# Reshaping a helical minibinder against a DUF7768 protein

The surface that the binder covered on its target, a DUF7768 domain-containing protein from Oscillospiraceae, was built mostly from helices. It combined a hydrophobic patch of leucine, isoleucine, valine and phenylalanine with acidic side chains and a more polar stretch. The binder was a 64-residue miniprotein with two helices.

Target sequence: MNKNILMSSFEAEMTMKLLNYNRTFRKAYICSPLKAPTVNEFFKNIELARCYVNYATEHMCVYGKAPHAVLPTILGDNSPAERALALEFGLKLLEQCDILYVCGNRISEGMKGEIGKAASLGMPIVVFDEELFVTVKKIATANGAPKQQVSLDLKHTALSSVDPDSFIDRMVSADD

Starting binder: MSLEERILERIKKFLKKLLSSVFFHIEKFESSSSKEDKFKAFAKAISEANQIEFVKDLDKFLLK

Predicted structure:
């Protein structure tokens, strides 16, 4: 008998409860930087996106969707066809979300497109970095959103990644 | 190898890693003594398991 089949009845019950509970959560599209000048920064951005999803689950009861945490390992960056598939899938996923979370401490060109799309869809947009709030409002209003569609949440500023190495350490310190 | 075959191979590789991560956090949940640490491990397991649903949606999208 292999270990992969044997989940204790307690583990199975807890898994089902959390999966069912998580499926009733609001779906948040995680909008954060991906592209970077160096390979190290690129992979840090992927890890940050994964951490934003984990934070949303643990602290906000929100089902975070972050295509840029997954797709770079599946769809090649150097393939125009694969990049087009990644963009198309990301936009379809965004249309299925209830809210946009603008995470991180900067706005990339790709993020401007996602913010603009969310604005045109009438999707609420939440910002966690006070310095980005004006910029995000400008992008959203340019795409037809009323100003109240964009809000600032200072209760969850961990999502602004002001200290990204410390944030990643807290989110992945399971071996503490 | 075709584009679809390469993407499918990468999906399979990613799913194997993801399942290993889910089971690691479930084991950490079982071995943890405090309610806070148990919940933290379980929340991580669920967050990782959500990526399985994401990848299933991607696979369905690519196969239409």
């Amino acid at each position: 008998m292999n270990k992969n089949i044997l989940m204790s009845s307690f583990e199975a019950e807890m898994t089902m409860k959390l999966l069912n509970y998580n499926r009733t959560f609001r779906k948040a599209y995680i909008c954060s930087p991906l592209k970077a000048p160096t390979v190290n920064e690129f992979f840090k951005n992927i890890e940050l996106a994964r951490c934003y999803v984990n934070y949303a689950t643990e602290h906000m009861c929100v089902y975070g969707k972050a295509p840029h945490a997954v797709l770079p390992t599946i769809l090649g960056d150097n393939s125009p066809a694969e990049r087009a598939l990644a963009l198309e899938f990301g936009l379809k996923l965004l249309e299925q979300c209830d809210i946009l979370y603008v995470c991180g401490n900067r706005i990339s060109e790709g993020m401007k497109g996602e913010i603009g799309k969310a604005a045109s869809l009438g999707m609420p947009i939440v910002v966690f970095d006070e310095e980005l709030f004006v910029t995000v409002k400008k992008i959203a209003t340019a795409n037809g959103a009323p100003k109240q569609q964009v809000s600032l949440d200072l209760k969850h500023t961990a999502l602004s990644s002001v200290d990204p190495d410390s944030f990643i350490d807290r989110m992945v310190s399971a071996d503490d | 190898m075709s584009l679809e075959e390469r993407i499918l191979e990468r999906i399979k590789k990613f799913l194997k890693k993801l399942l290993s991560s889910v089971f690691f956090h479930i084991e950490k949940f079982e071995s943890s003594s405090s309610k806070e640490d148990k919940f933290k491990a379980f929340a991580k397991a669920i967050s990782e398991a959500n990526q399985i649903e994401f990848v299933k949606d991607l696979d369905k999208f690519l196969l239409k």

All structures and outcomes were computed predictions, and none was measured. Each mutant was made from the template, the best design up to that point, and compared with it.

## 1. E48→G/N50→D

E48→G/N50→D was predicted to destabilize the complex. Binder E48 had formed a salt bridge with target R50, while binder N50 had hydrogen-bonded to target N22 and rested against target Y63. The mutant could not be placed reliably. The lost charge pair, glycine's low helix propensity or the new aspartate could each have contributed.

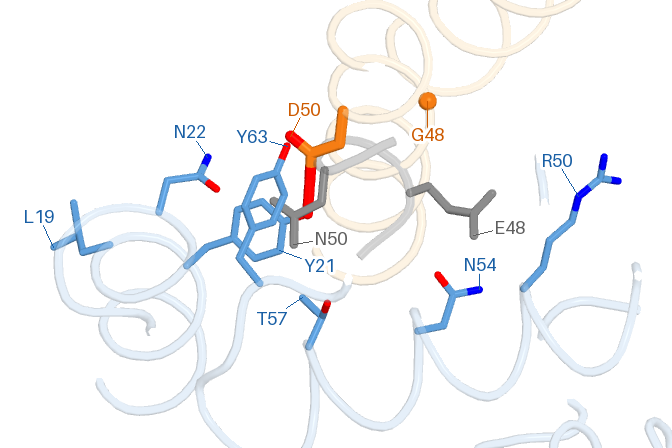
N50→D and E48→G are shown near target N22, R50 and Y63, with old side chains gray, new ones orange and target residues blue. Each close-up shows one of several predicted models, with close polar atoms joined by dashes; the text counts only contacts that most of the models share.

## 2. K28→I/A49→D/L58→F

K28→I/A49→D/L58→F gave a large predicted loss. Binder L58 had nestled against target L71, I74 and F89, whereas binder K28 had only grazed target S173 and D175, and binder A49 target L19. A carboxylate beside that leucine may have been costly, but without a dependable model of the mutant, no single replacement could be blamed.

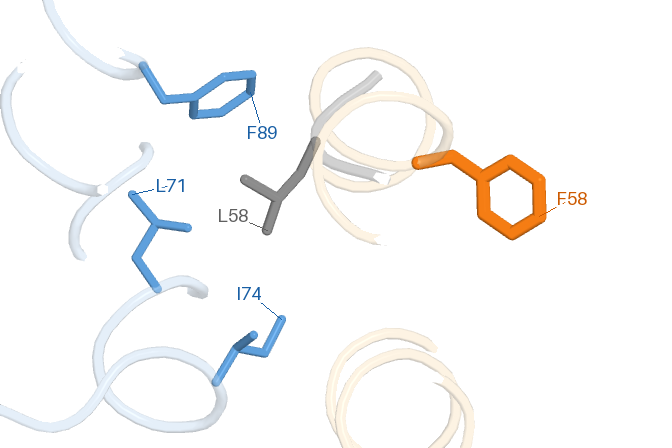
L58→F is overlaid on the template's pose beside target L71, I74 and F89.

## 3. F42→Y

F42→Y left predicted stability about the same and was not kept. The ring, on binder helix 2, exchanged its contact with target L18 for one with target Y21, apparently an even trade.

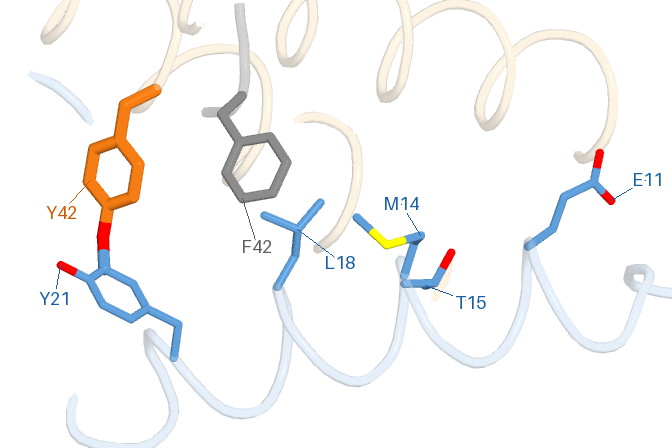
F42→Y is shown with target M14, L18 and Y21.

## 4. L3→F

L3→F was predicted to be neutral, so the template stood. At the start of binder helix 1, phenylalanine preserved the packing against target E82 and also reached target L85, but the extra hydrophobic contact brought no evident benefit.

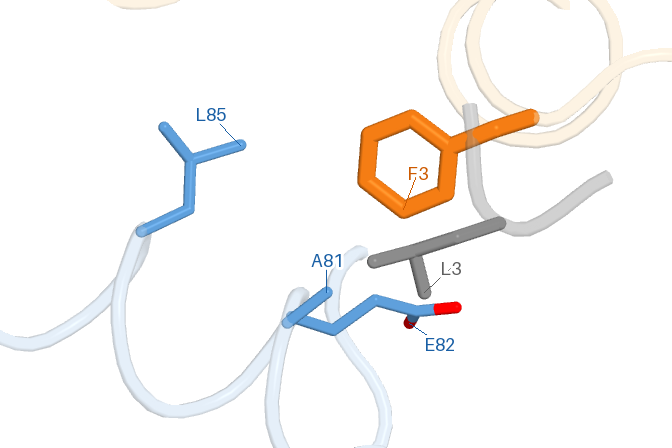
L3→F is shown with target A81, E82 and L85.

## 5. E30→Q/K44→R/F54→L

E30→Q/K44→R/F54→L was predicted to stabilize the complex, and this mutant became the template. Binder L54 retained the phenylalanine's contacts with target P67, V70, F89 and L93, though not L71. Binder K44 had hydrogen-bonded to the backbone of target M171, whereas the arginine lay against target N54 and D169. Binder position 30 made no lasting contact in either form.

The binder also shifted, bringing its F14 against target T73 and its V55 against target I74. A smaller side chain at binder position 54 may have let the helices settle onto the hydrophobic patch, although that replacement was not tested alone.

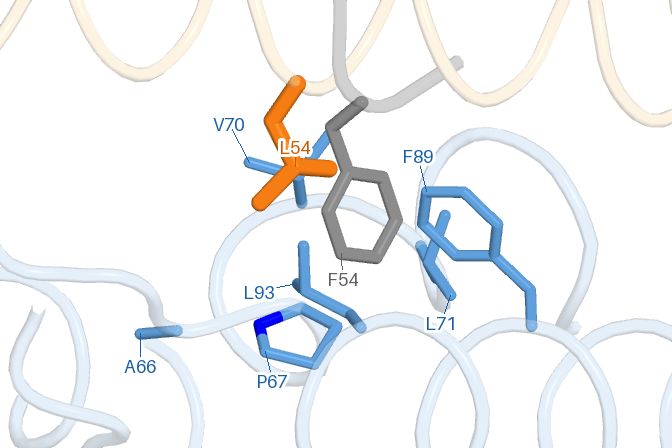
F54→L is shown among target P67, V70, L71, F89 and L93.

## 6. F24→L/I52→T/E53→K

F24→L/I52→T/E53→K was predicted to destabilize the complex severely. Binder E53 had touched target L19, hydrogen-bonded to target Y63 and paired with target K65, while binder F24 and I52 had made little or no contact. Reversing the charge beside a lysine was a plausible cause, but the mutant's placement was too uncertain to confirm it.

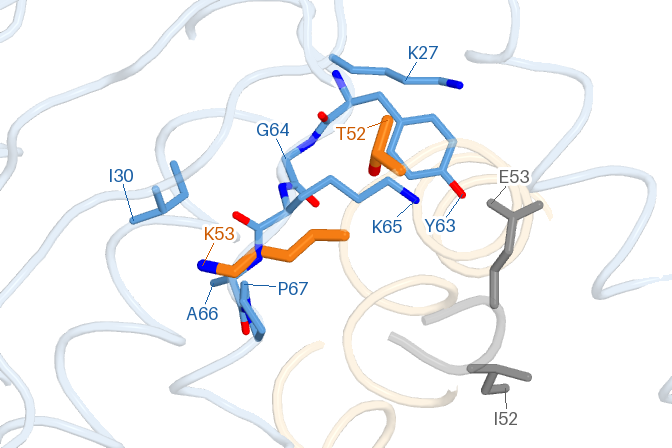
E53→K and I52→T are overlaid on the template's pose near target Y63, G64 and K65.

## 7. F24→M

F24→M made no appreciable difference to the prediction and was dropped. The phenylalanine, on binder helix 1, had only brushed target V172, and methionine found no consistent partner, so little seemed to be at stake.

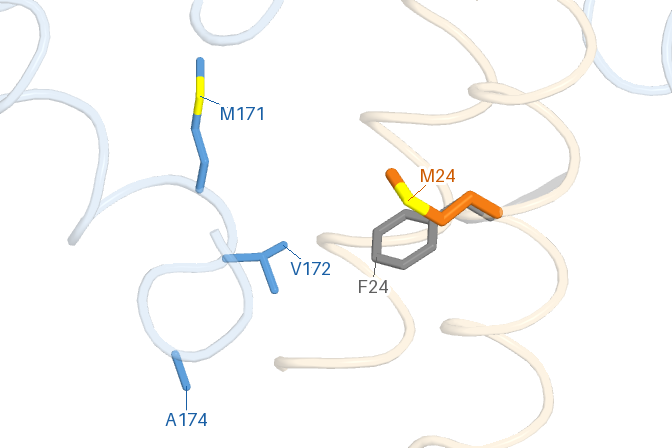
F24→M is shown near target M171, V172 and A174.

## 8. D37→E/I46→Q/A49→K

D37→E/I46→Q/A49→K produced neither a predicted gain nor a loss, and the template was retained. Binder I46 had packed against target L18, Y21 and T57, and binder A49 against target L18 and L19. In a shifted pose, the glutamine and lysine hydrogen-bonded to the backbones of target L18 and L19, respectively, while binder E37 skimmed target A174. Binder R44 gained salt bridges to target E58 and D175. New polar bonds must repay the cost of displacing water, which may explain the lack of net benefit.

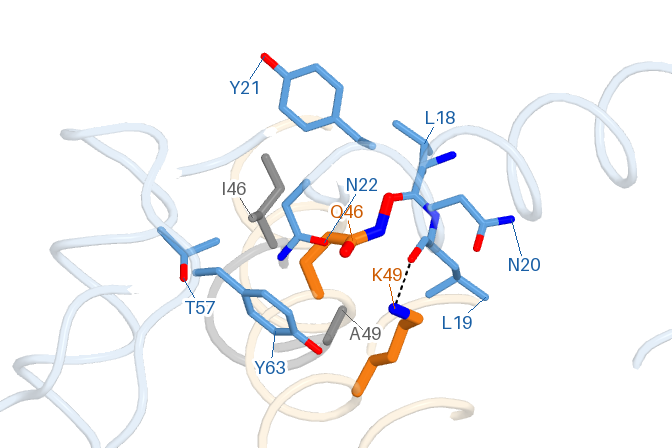
I46→Q and A49→K are shown with target L18, L19, Y21 and N22.

## 9. N50→I/D59→M

With N50→I/D59→M, predicted stability held level, and neither replacement was adopted. Isoleucine leaned on target Y63 as asparagine had, and methionine gave up the aspartate's marginal contact with target N2. Binder R44 again paired with target E58, again without an overall gain.

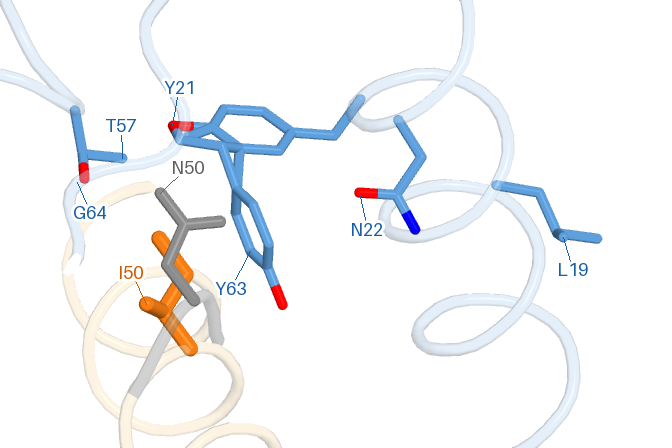
N50→I is shown with target N22, Y63 and G64.

## 10. F61→Y/L63→M

F61→Y/L63→M was neutral in the prediction and was set aside. Tyrosine maintained the ring's contacts with target E88, F89 and K92 and added a hydrogen bond to that glutamate, perhaps too exposed to matter. Binder position 63 stayed clear of the interface. Elsewhere, binder K12 and L15 met target L6, and binder L19 met target E11.

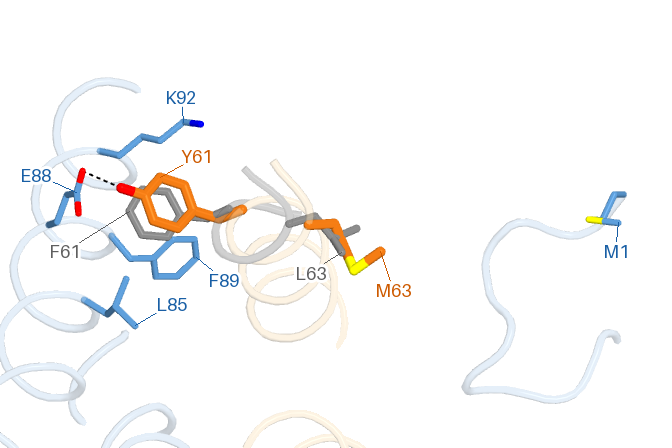
F61→Y and L63→M are shown with target E88, F89 and K92.

## 11. F42→Y/I46→L

F42→Y/I46→L yielded a predicted gain, and both replacements entered the template. Binder L46 kept the isoleucine's contacts with target L18 and T57 and exchanged target Y21 for N22 and F25. Binder Y42 stayed on target L18 but also left Y21, and binder L54 gained contact with target K65.

Since F42→Y alone had been neutral, leucine's different branching may have supplied the better fit. That earlier test used another template, however, so a joint effect remained possible.

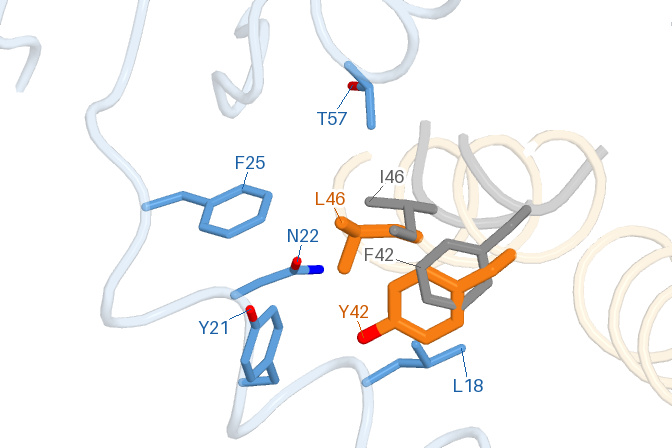
I46→L and F42→Y are shown with target L18, Y21, N22, F25 and T57.

## 12. L58→F

L58→F was predicted to stabilize the complex greatly and was carried into the template. The ring, on binder helix 2, preserved the leucine's contacts with target L71, I74 and F89 and extended to L75, probably filling the hydrophobic patch more completely. On helix 1, binder R6 and R10 gained salt bridges to target D77, and binder R10 also met target G76.

The same replacement had been part of mutant 2. That loss therefore probably arose from the accompanying replacements or from the different template.

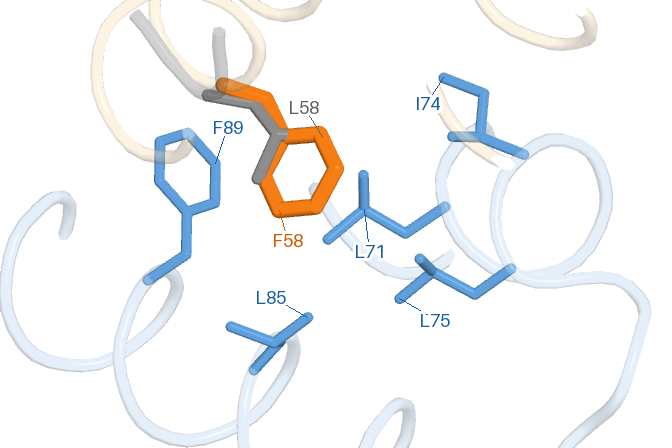
L58→F is shown among target L71, I74, L75 and F89.

## 13. L19→H/F23→A/L54→Y

A large predicted loss followed L19→H/F23→A/L54→Y. Binder F23 had covered target F10, E11 and M14, of which alanine reached only E11. Binder H19 hydrogen-bonded to target T15 in place of the leucine's contact with target E11. Binder Y54 bonded to the backbone of target A66 but gave up target P67 and F89.

Binder F58 also lost target I74, and binder R10 lost target G76 and D77. The new hydrogen bonds apparently could not offset the disrupted packing, though each replacement's share was unknown.

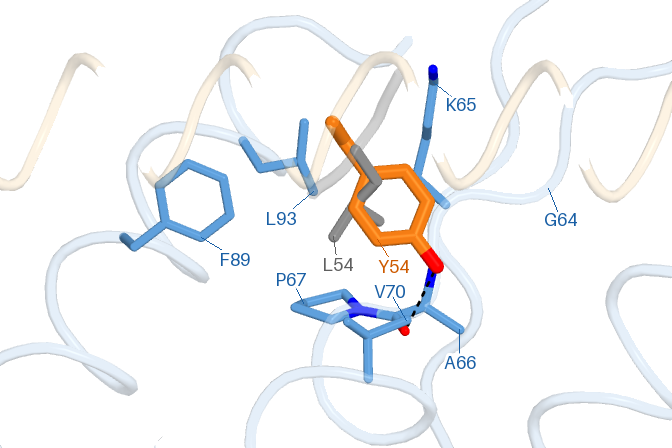
L54→Y is shown with target A66, P67, V70, F89 and L93.

## 14. I26→A

I26→A was predicted to destabilize the complex sharply. Isoleucine had only grazed target M14, whereas alanine packed against target F10 and M14, so the local contacts did not explain the result. Farther away, binder R10 lost target G76 and binder S47 lost target T57. The larger side chain may have helped hold the binder's helices in position.

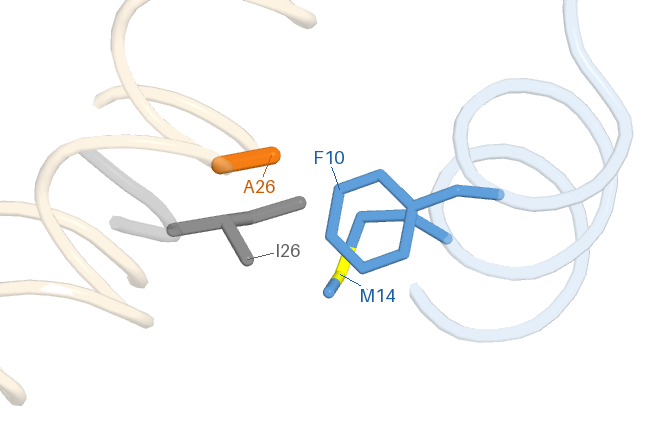
I26→A is shown beside target F10 and M14.

## 15. E27→F/K40→E/F61→Y

E27→F/K40→E/F61→Y left predicted stability essentially unchanged and was not retained. Binder F27 and E40 had no persistent partners, and binder Y61 again hydrogen-bonded to target E88. The pose shifted, bringing binder F29 and K38 to target E11 while separating binder R6 and R10 from target D77. These changes may have cancelled out.

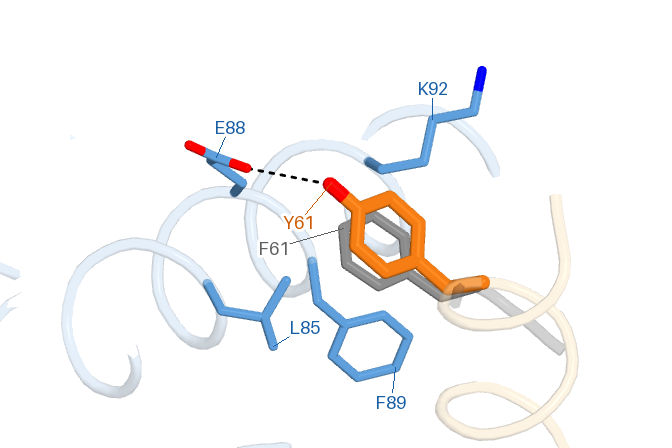
F61→Y is shown near target E88, F89 and K92, with the old binder overlaid on the new pose.

## 16. A49→L/Q51→K/D59→N

A49→L/Q51→K/D59→N resulted in a predicted loss. Binder Q51 had made only glancing contacts, but lysine pressed against target V70 and R50, where like charges would be expected to repel. Binder position 49 traded target L19 for T15, and position 59 lost a faint contact with target L6. Salt bridges from binder R10 to target D77 and binder R44 to target D175 also disappeared, so repulsion was only one candidate cause.

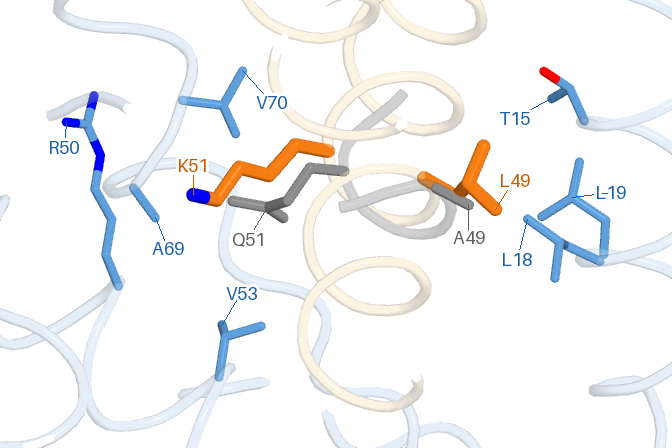
A49→L and Q51→K are shown with target T15, L18, R50 and V70.

## 17. F24→M/A43→R/E53→Y

F24→M/A43→R/E53→Y was predicted to destabilize the complex. Binder Y53 lay against target M16 and Y21, abandoning the glutamate's salt bridge with target K65. Binder R43 touched target E58 as alanine had, and binder M24 made no stable contact. Binder Y42 also moved from target L18 to L19. As in mutant 6, removal of the glutamate was a plausible cause but was not isolated.

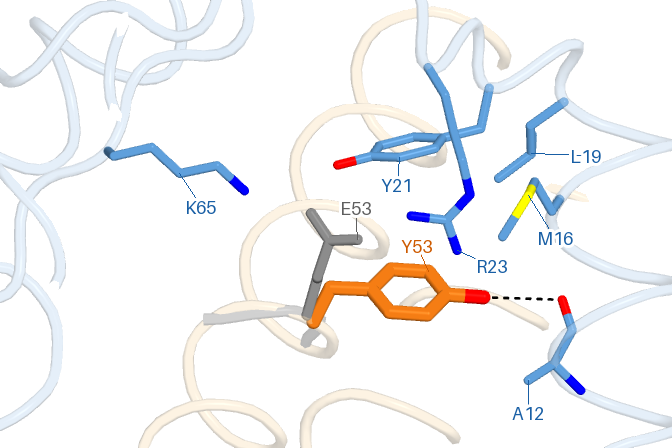
E53→Y is shown with target M16, L19, Y21 and K65.

## The resulting design

Mutant 12 was the best design overall, with a large predicted gain over the start and a confidently modelled interface. It carried E30→Q/F42→Y/K44→R/I46→L/F54→L/L58→F.

Final binder: MSLEERILERIKKFLKKLLSSVFFHIEKFQSSSSKEDKFKAYARALSEANQIELVKDFDKFLLK

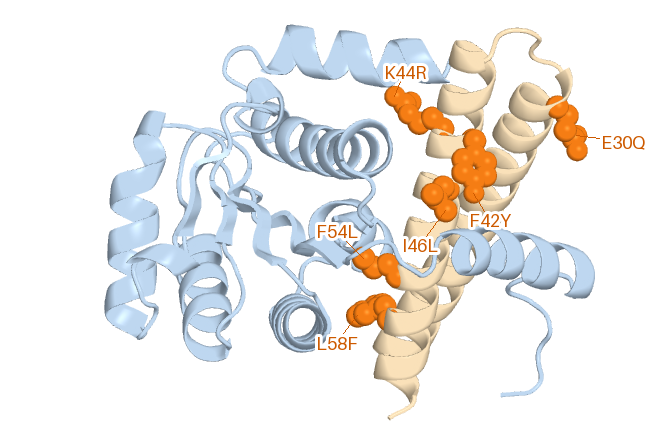
The whole final complex is shown with the target pale blue, the binder pale orange and side chains that differ from the start as orange spheres.

## What the target wanted from a binder

The predictions favored well-fitted hydrophobic side chains on helix 2. The clearest case was phenylalanine at binder position 58, against target L71, I74, L75 and F89. Leucines at binder positions 54 (against target P67, F89 and L93) and 46 (against target L18, F25 and T57) were favored in combination with other replacements. Either phenylalanine or tyrosine served at binder positions 42 and 61. On helix 1, the predictions favored isoleucine over alanine at position 26 and, less certainly, a ring at position 23.

Around this packing, the favored design matched charges: binder R6 and R10 with target D77, binder R10 with target E82, binder E48 with target R50, and binder E53 with target K65. Mutants that removed either binder glutamate, placed lysine at binder position 51, or put aspartate at 49 or tyrosine at 54 were disfavored, although each carried other replacements too. Extra hydrogen bonds and salt bridges did not reliably bring a predicted gain.